Engineer: The target is a ricin B lectin domain-containing protein from Actinoplanes.

Target sequence: MFSGKRQVYLLPRNSEATFALDKAGRMTLSEDFGDRALFVLTPVRDDKFWIRTAKVRSGGEALCVTVKGKSVVTAGCDTTTESQLFRFRRTGESNGKPTYTIRTGKDIYLVQDPDGKLGNTGTGVAAVQIGEGTPDIDTPFVLPDRGKATLPALD

Starting minibinder: QSPESLAEQQLERNLAEAEPLLREALRVMAAARANGQMSPEVDQYRRAFLRNYAEGNPPEEGRRILEQLKEAVRRN

Computed backbone of the complex, before any changes:
Amino acid sequence: MFSGKRQVYLLPRNSEATFALDKAGRMTLSEDFGDRALFVLTPVRDDKFWIRTAKVRSGGEALCVTVKGKSVVTAGCDTTTESQLFRFRRTGESNGKPTYTIRTGKDIYLVQDPDGKLGNTGTGVAAVQIGEGTPDIDTPFVLPDRGKATLPALD
Amino acid sequence: QSPESLAEQQLERNLAEAEPLLREALRVMAAARANGQMSPEVDQYRRAFLRNYAEGNPPEEGRRILEQLKEAVRRN
Repeated sequence: MFSGKRQVYLLPRNSEATFALDKAGRMTLSEDFGDRALFVLTPVRDDKFWIRTAKVRSGGEALCVTVKGKSVVTAGCDTTTESQLFRFRRTGESNGKPTYTIRTGKDIYLVQDPDGKLGNTGTGVAAVQIGEGTPDIDTPFVLPDRGKATLPALD
Repeated sequence: QSPESLAEQQLERNLAEAEPLLREALRVMAAARANGQMSPEVDQYRRAFLRNYAEGNPPEEGRRILEQLKEAVRRN
């Protein structure tokens, strides 16, 4: 799943709603499990990954999940944009599948926020600064394998 | 073919067979919402179906839960 060749959901543990883009390119919670929920974890450098759109395109190109303040959005992929570079840390298991936290920078975590109390973004998703030893507000994700990633049609 | 390639092929079959189940479940849920039939019982089967679908499991369990969802809608 971390090869850049598989598409996955970003599914919060014990949730029926997965991370998915809305039509404006913002990350939301969705029970639709459609194309807007499919992402490719693409290694960039060190232990850092892009979260690229597997199906969604803008101008024929995949987009990168991007943190802007507390909002989680998409933008054109750029290896020099630190808010597009994520680390995945194994946290445990859910039904025999590994769980991970998703972090950018030092301590900015992607979290489910359905009642807006963490980020007040209006989308049910937020990027939140979490200090060490603050376990109950992070979001562990399962990353269900949804098959081979589709290559872009553009050369 | 390697054992990993065979496992990937089985996953692709599972996902392909599950896709029409998801589409039907979403139609059933949408109709239930429109008709005021989203009782706690219907909601329980909705959650169970979605969790099972997302995990990429073989389609037999998804079919079973989908039938339970439909029966719950009819009761409500």

Analyst: All structures and effects on binding here are computed estimates, untested by experiment.

Engineer: What does E55Q do in the binder's second helix?

Analyst: Predicted affinity is essentially unchanged, so the starting design remains the baseline. Glu55 rests against target Lys97, while the neutral glutamine makes a backbone hydrogen bond with it. Binder Arg51 also gains a hydrogen bond to the backbone of target Asn14, without evident benefit.

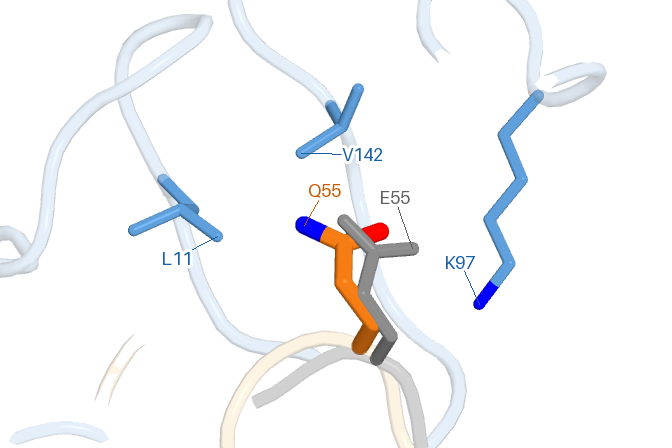
E55Q near target Leu11, Lys97 and Val142, with the old side chain gray, the new one orange and target residues blue. Each close-up shows one of several predicted models, with close polar atoms joined by dashes; the text counts only contacts that most of the models share.

Engineer: How about R33H+R46Q, in the first and second helices?

Analyst: The pair is predicted to be harmless but is not kept. Both arginines form salt bridges with target Glu31; His33 makes no lasting contact, and Gln46 only grazes Glu31. Those bridges appear dispensable here.

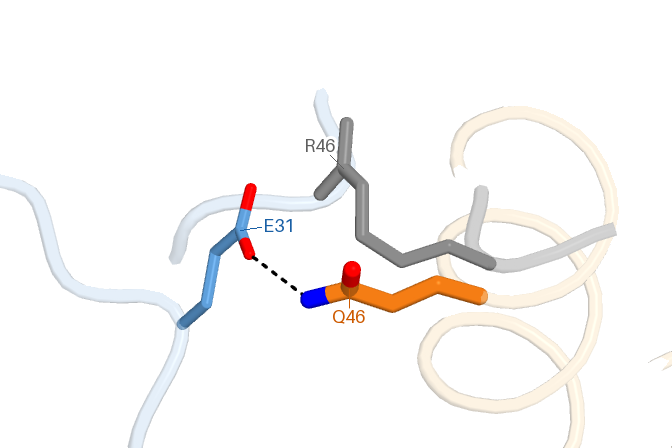
R46Q beside target Glu31.

Engineer: And L15A+E55R, in the same two helices?

Analyst: Predicted affinity decreases sharply. Leu15 originally lies against target Arg146, and Glu55 against target Lys97, but this design cannot be placed reliably. Alanine may remove useful packing, or arginine may repel the lysine; neither swap can be blamed alone.

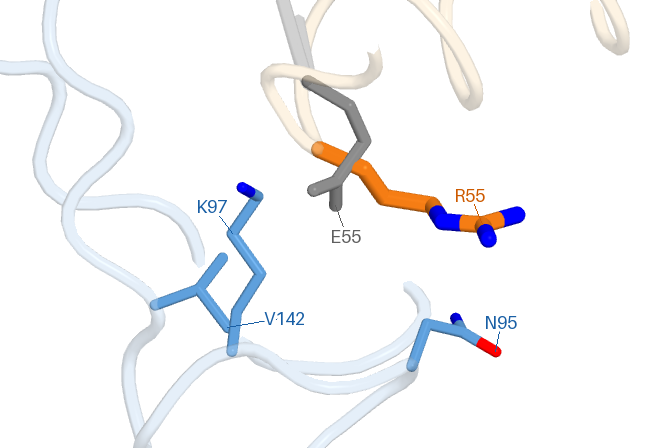
E55R near target Asn95, Lys97 and Val142.

Engineer: What happens with Y53K in the second helix?

Analyst: It is predicted to destabilize the complex severely. Tyr53 nestles against target Phe33 and Arg146 and hydrogen-bonds to Arg146, including a backbone bond. With lysine, no convincing arrangement emerges. Losing the aromatic ring and putting a positive charge beside an arginine could both contribute.

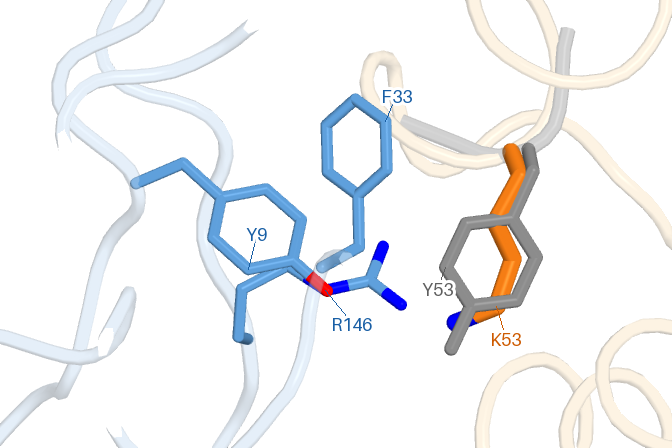
Y53K among target Tyr9, Phe33 and Arg146.

Engineer: What about L26A+A54L, in the first and second helices?

Analyst: The predicted effect is negative. Ala26 loses leucine's faint contact with target Glu31 and Asp32. Leu54 retains alanine's contacts with target Tyr9 and Phe33 and adds Pro144, and binder Glu12 gains a salt bridge to target Arg6. However, binder Leu50 and Tyr53 lose packing against target Glu31 and Phe33, respectively, which may outweigh those gains.

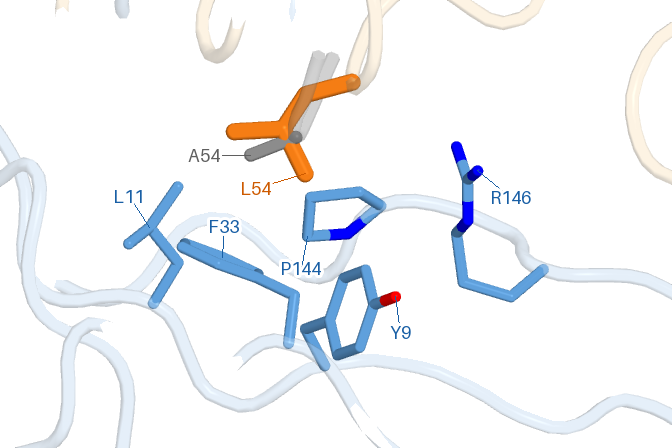
A54L among target Tyr9, Phe33 and Pro144.

Engineer: And R47N+A54F, both in the second helix?

Analyst: This is predicted to be very harmful. In the baseline, Arg47 leans on target Glu16, and Ala54 on target Tyr9 and Phe33. The new design has no dependable placement. A rigid phenylalanine might crowd those rings, though losing the arginine could also matter.

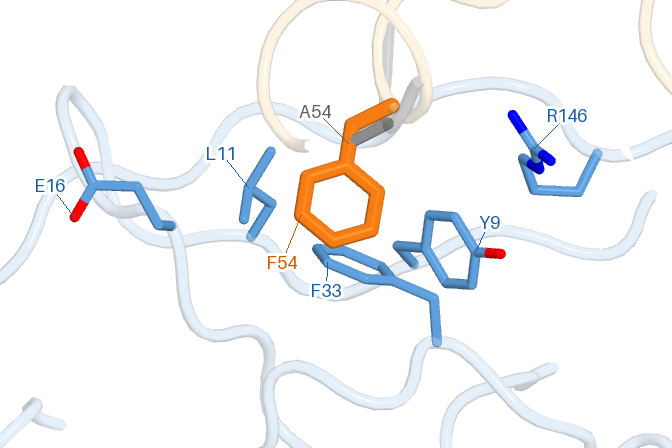
A54F laid onto the earlier design's pose, near target Tyr9, Leu11 and Phe33.

Engineer: What does E12A do in the first helix?

Analyst: Predicted affinity increases, and this design becomes the baseline. Glu12 only brushes target Lys148, and alanine has no lasting contact, so the benefit may be indirect. Binder Glu8 shifts its packing from target Arg6 to Lys148, binder Leu26 settles against target Asp32, and binder Leu11 leaves target Asp145. Alanine's preference for helices may also help.

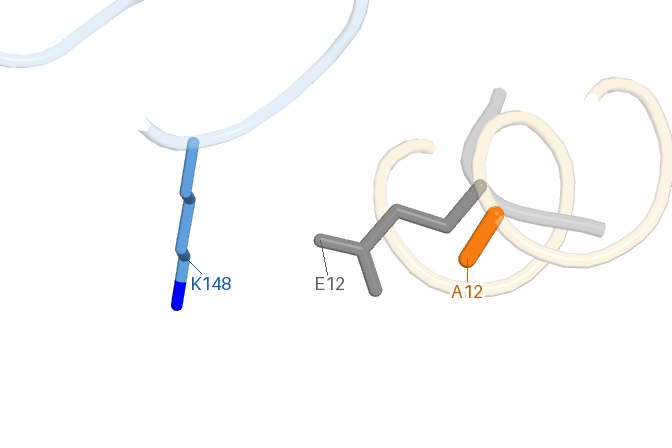
E12A near target Lys148.

Engineer: And R64K in the third helix?

Analyst: The predicted effect is neutral, so the baseline stands. The swap preserves the charge, and neither side chain engages the target.

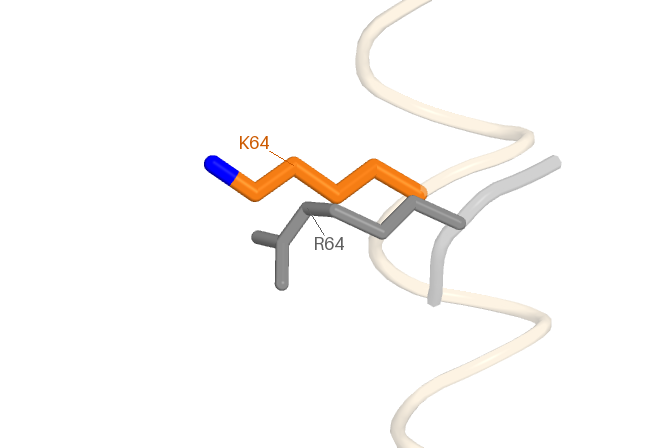
R64K, with no target residue close enough to draw.

Engineer: How does S5D+L26Y fare in the first helix?

Analyst: It is predicted to stabilize the complex, and both swaps join E12A in the baseline. Where Leu26 rests on target Asp32, Tyr26 hydrogen-bonds to the backbone of target Glu31 and Phe33, which a leucine side chain cannot do. Binder Arg51 gains packing against target Asn14 and Ser15, while Ala54 trades a backbone bond with target Arg146 for contact with target Leu11. Position 5 stays off the interface, making tyrosine the likelier contributor, though its effect is not isolated.

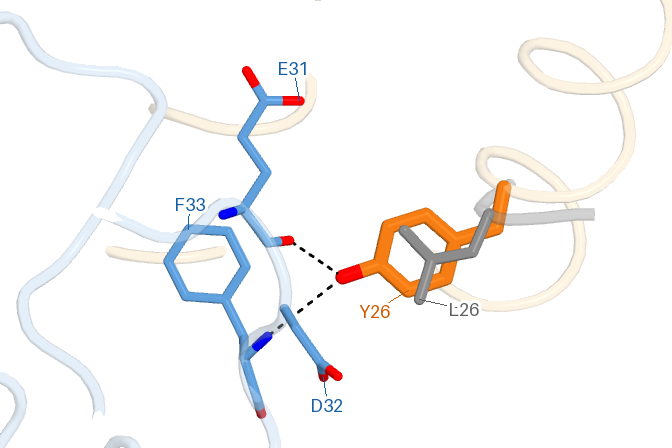
L26Y beside target Glu31, Asp32 and Phe33.

Engineer: What about R46Y+A54L in the second helix?

Analyst: Predicted affinity holds steady, and neither swap is kept. Tyr46 gives up the salt bridge to target Glu31, but binder Arg33 and Arg47 gain bridges to target Glu31 and Glu16, perhaps compensating. Leu54 touches target Tyr9, Phe33 and Pro144, where alanine touches Leu11 and Phe33. Leucine therefore seems to fit in this setting.

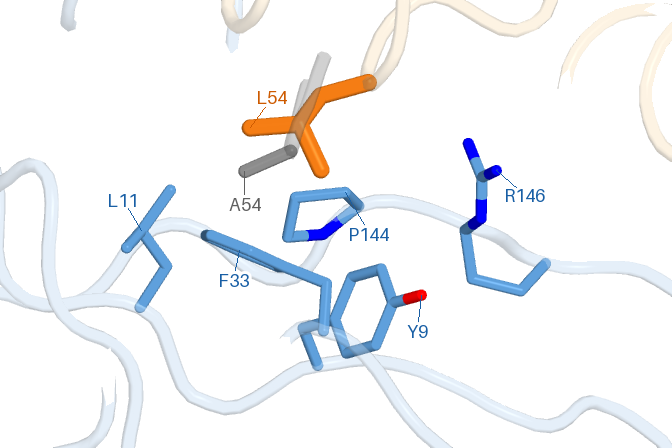
A54L surrounded by target Tyr9, Leu11, Phe33 and Pro144.

Engineer: And R46Y+R51H, in that same helix?

Analyst: This pair is predicted to be harmless, leaving the baseline in place. Tyr46 replaces the salt bridge to target Glu31 with a hydrogen bond and packing. Arg51 lies along target Asn14, Ser15 and Glu16, pairing with the glutamate's charge. His51 instead meets target Leu11 and Arg13 and bonds to the Ser15 backbone. The exchanges seem to balance.

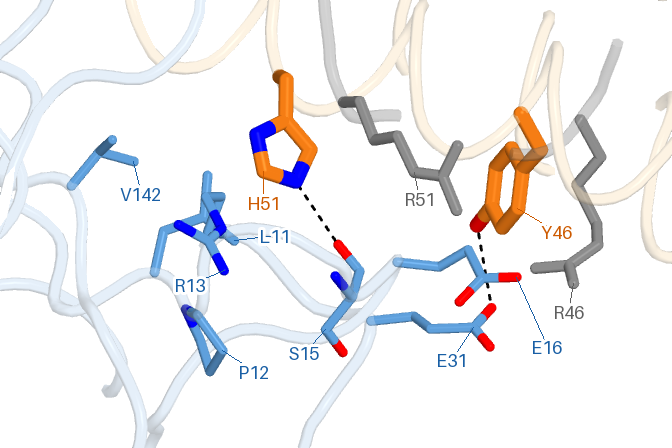
R46Y+R51H near target Leu11, Arg13, Ser15, Glu16 and Glu31.

Engineer: What comes of N35R+P40A, in the first and second helices?

Analyst: There is no appreciable predicted change, so neither is adopted. Both positions lack stable target contacts before and after.

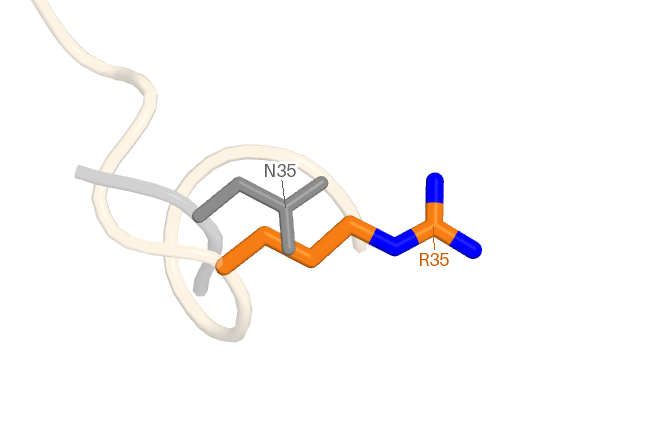
N35R, with no target residue near enough to show.

Engineer: How about R51H+Y53W in the second helix?

Analyst: The predicted effect is strongly negative. His51 contacts target Asn14 and Ser15 but lacks arginine's bridge to Glu16. Trp53 still meets target Phe33 and Arg146 and adds a hydrogen bond to Tyr9, yet of tyrosine's bonds to Arg146 it keeps only the backbone one. Since R51H is tolerated alongside R46Y, suspicion falls on the bulkier tryptophan, without proof.

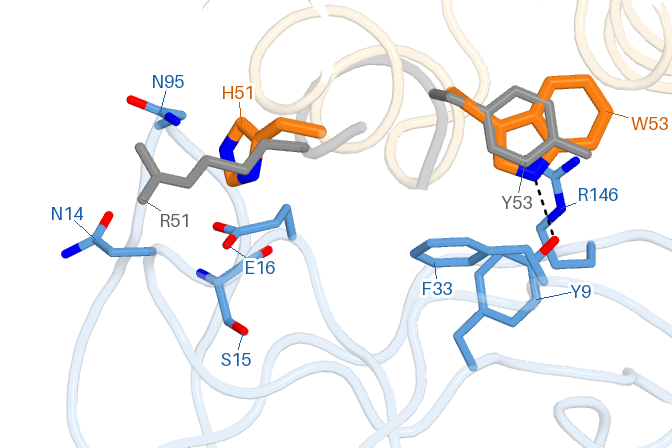
R51H+Y53W near target Tyr9, Asn14, Ser15, Phe33 and Arg146.

Engineer: And R33M in the first helix?

Analyst: Predicted affinity stays level, and the baseline is retained. Arg33 only skims target Glu31 here, so little seems lost when methionine makes no contact.

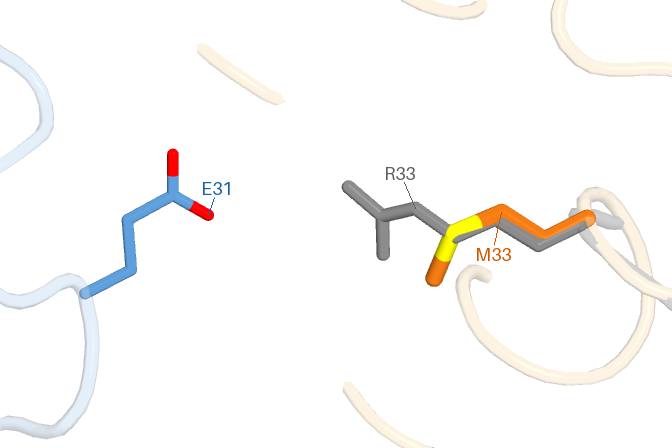
R33M near target Glu31.

Engineer: What about S39D+L50R, in a loop and the second helix?

Analyst: Together they are predicted to destabilize the complex greatly. Position 39 remains off the interface. Leu50 fits against target Glu16, Glu31 and Phe33; arginine adds a salt bridge to Glu31 but loses Glu16. Binder Arg51 also loses its packing along target Asn14 to Glu16. A long, charged residue may disrupt this snug patch, although Asp39 could contribute.

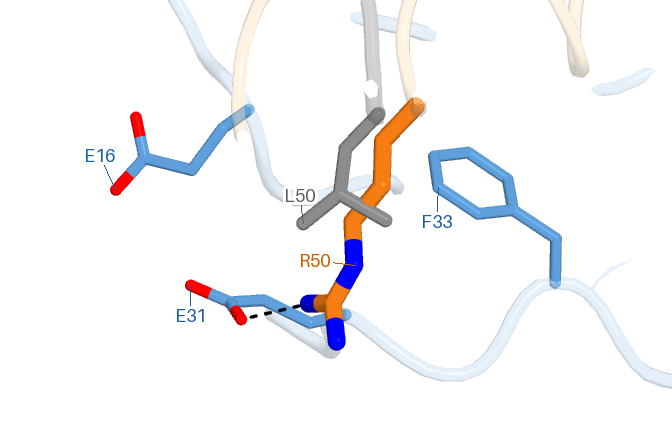
L50R among target Glu16, Glu31 and Phe33.

Engineer: What does R46K do in the second helix?

Analyst: The swap is predicted to be helpful and enters the baseline. Arg46 forms a salt bridge only with target Glu31, whereas lysine lies against both Glu16 and Glu31 and bridges to each. Its flexible chain may position the charge better between them. Binder Arg33 and Arg47 also gain bridges to target Glu31 and Glu16, respectively, while binder Arg51 loses its own to Glu16.

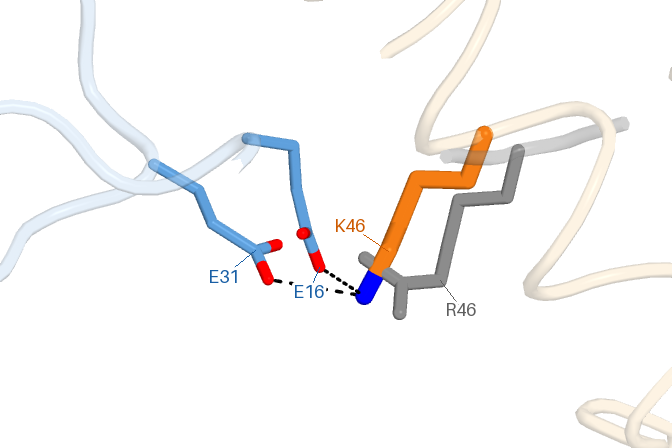
R46K with target Glu16 and Glu31.

Engineer: And E8D in the first helix?

Analyst: Its predicted effect is negligible, so Glu8 stays. Both acids form a salt bridge with target Arg6 and touch Lys148. The shorter aspartate adds a bridge to Lys148, with no apparent advantage.

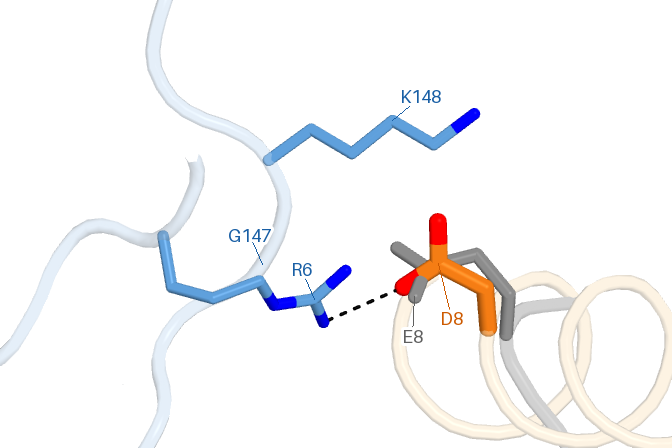
E8D near target Arg6, Gly147 and Lys148.

Engineer: How about E19D in the same helix?

Analyst: Predicted affinity decreases. Glu19 just reaches target Arg146, and aspartate loses that touch. Binder Lys46 loses packing against target Glu16, while binder Arg51 gives up target Leu11 and Pro12 for a bond to the Asn14 backbone. These shifts may matter, since the faint direct contact explains little.

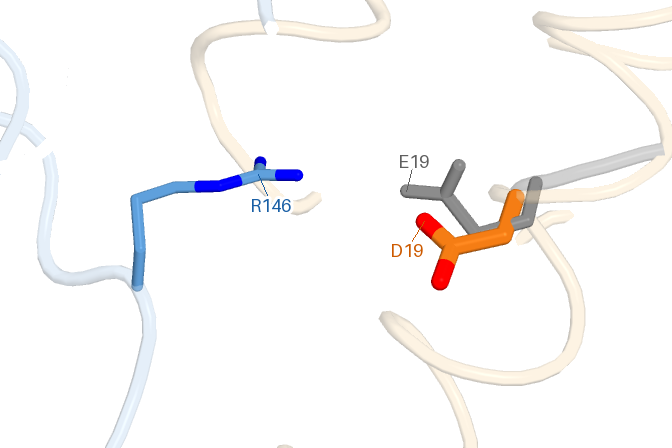
E19D near target Arg146.

Engineer: Which design is best overall?

Analyst: The one carrying S5D+E12A+L26Y+R46K. Its predicted affinity is far above that of the start, and its interface is modeled with confidence.

Its sequence: QSPEDLAEQQLARNLAEAEPLLREAYRVMAAARANGQMSPEVDQYKRAFLRNYAEGNPPEEGRRILEQLKEAVRRN

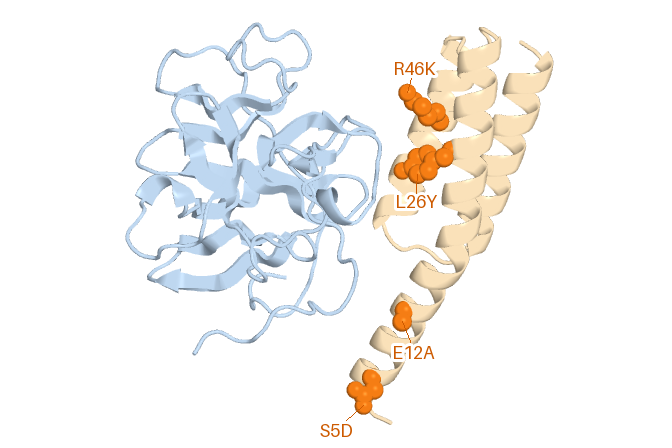
The whole final complex, with the target pale blue, the binder pale orange and side chains that differ from the start as orange spheres.

Engineer: So what does this target want from a binder?

Analyst: The predictions favor a second helix that presents Leu50, Tyr53 and Ala54 to the target loops around Phe33, with the tyrosine also hydrogen-bonding to target Arg146. Beside them, they favor lysine at binder position 46, reaching target Glu16 and Glu31. Binder Arg47 adds a bridge to Glu16, and Arg51 bonds to the target backbone.

On the first helix, they favor alanine at 12 and Tyr26, introduced with Asp5, bonding to the backbone of target Glu31 and Phe33. Binder Leu15 and Glu19 are best retained near target Arg146, and either acid at position 8 suits target Arg6 and Lys148.

They disfavor lysine at binder position 53 and aspartate at 19. Tryptophan at 53, arginine at 50 and phenylalanine at 54 also look risky, though only on the evidence of paired swaps. An extra salt bridge does not reliably raise predicted affinity, so preserving the central packing appears the safer priority.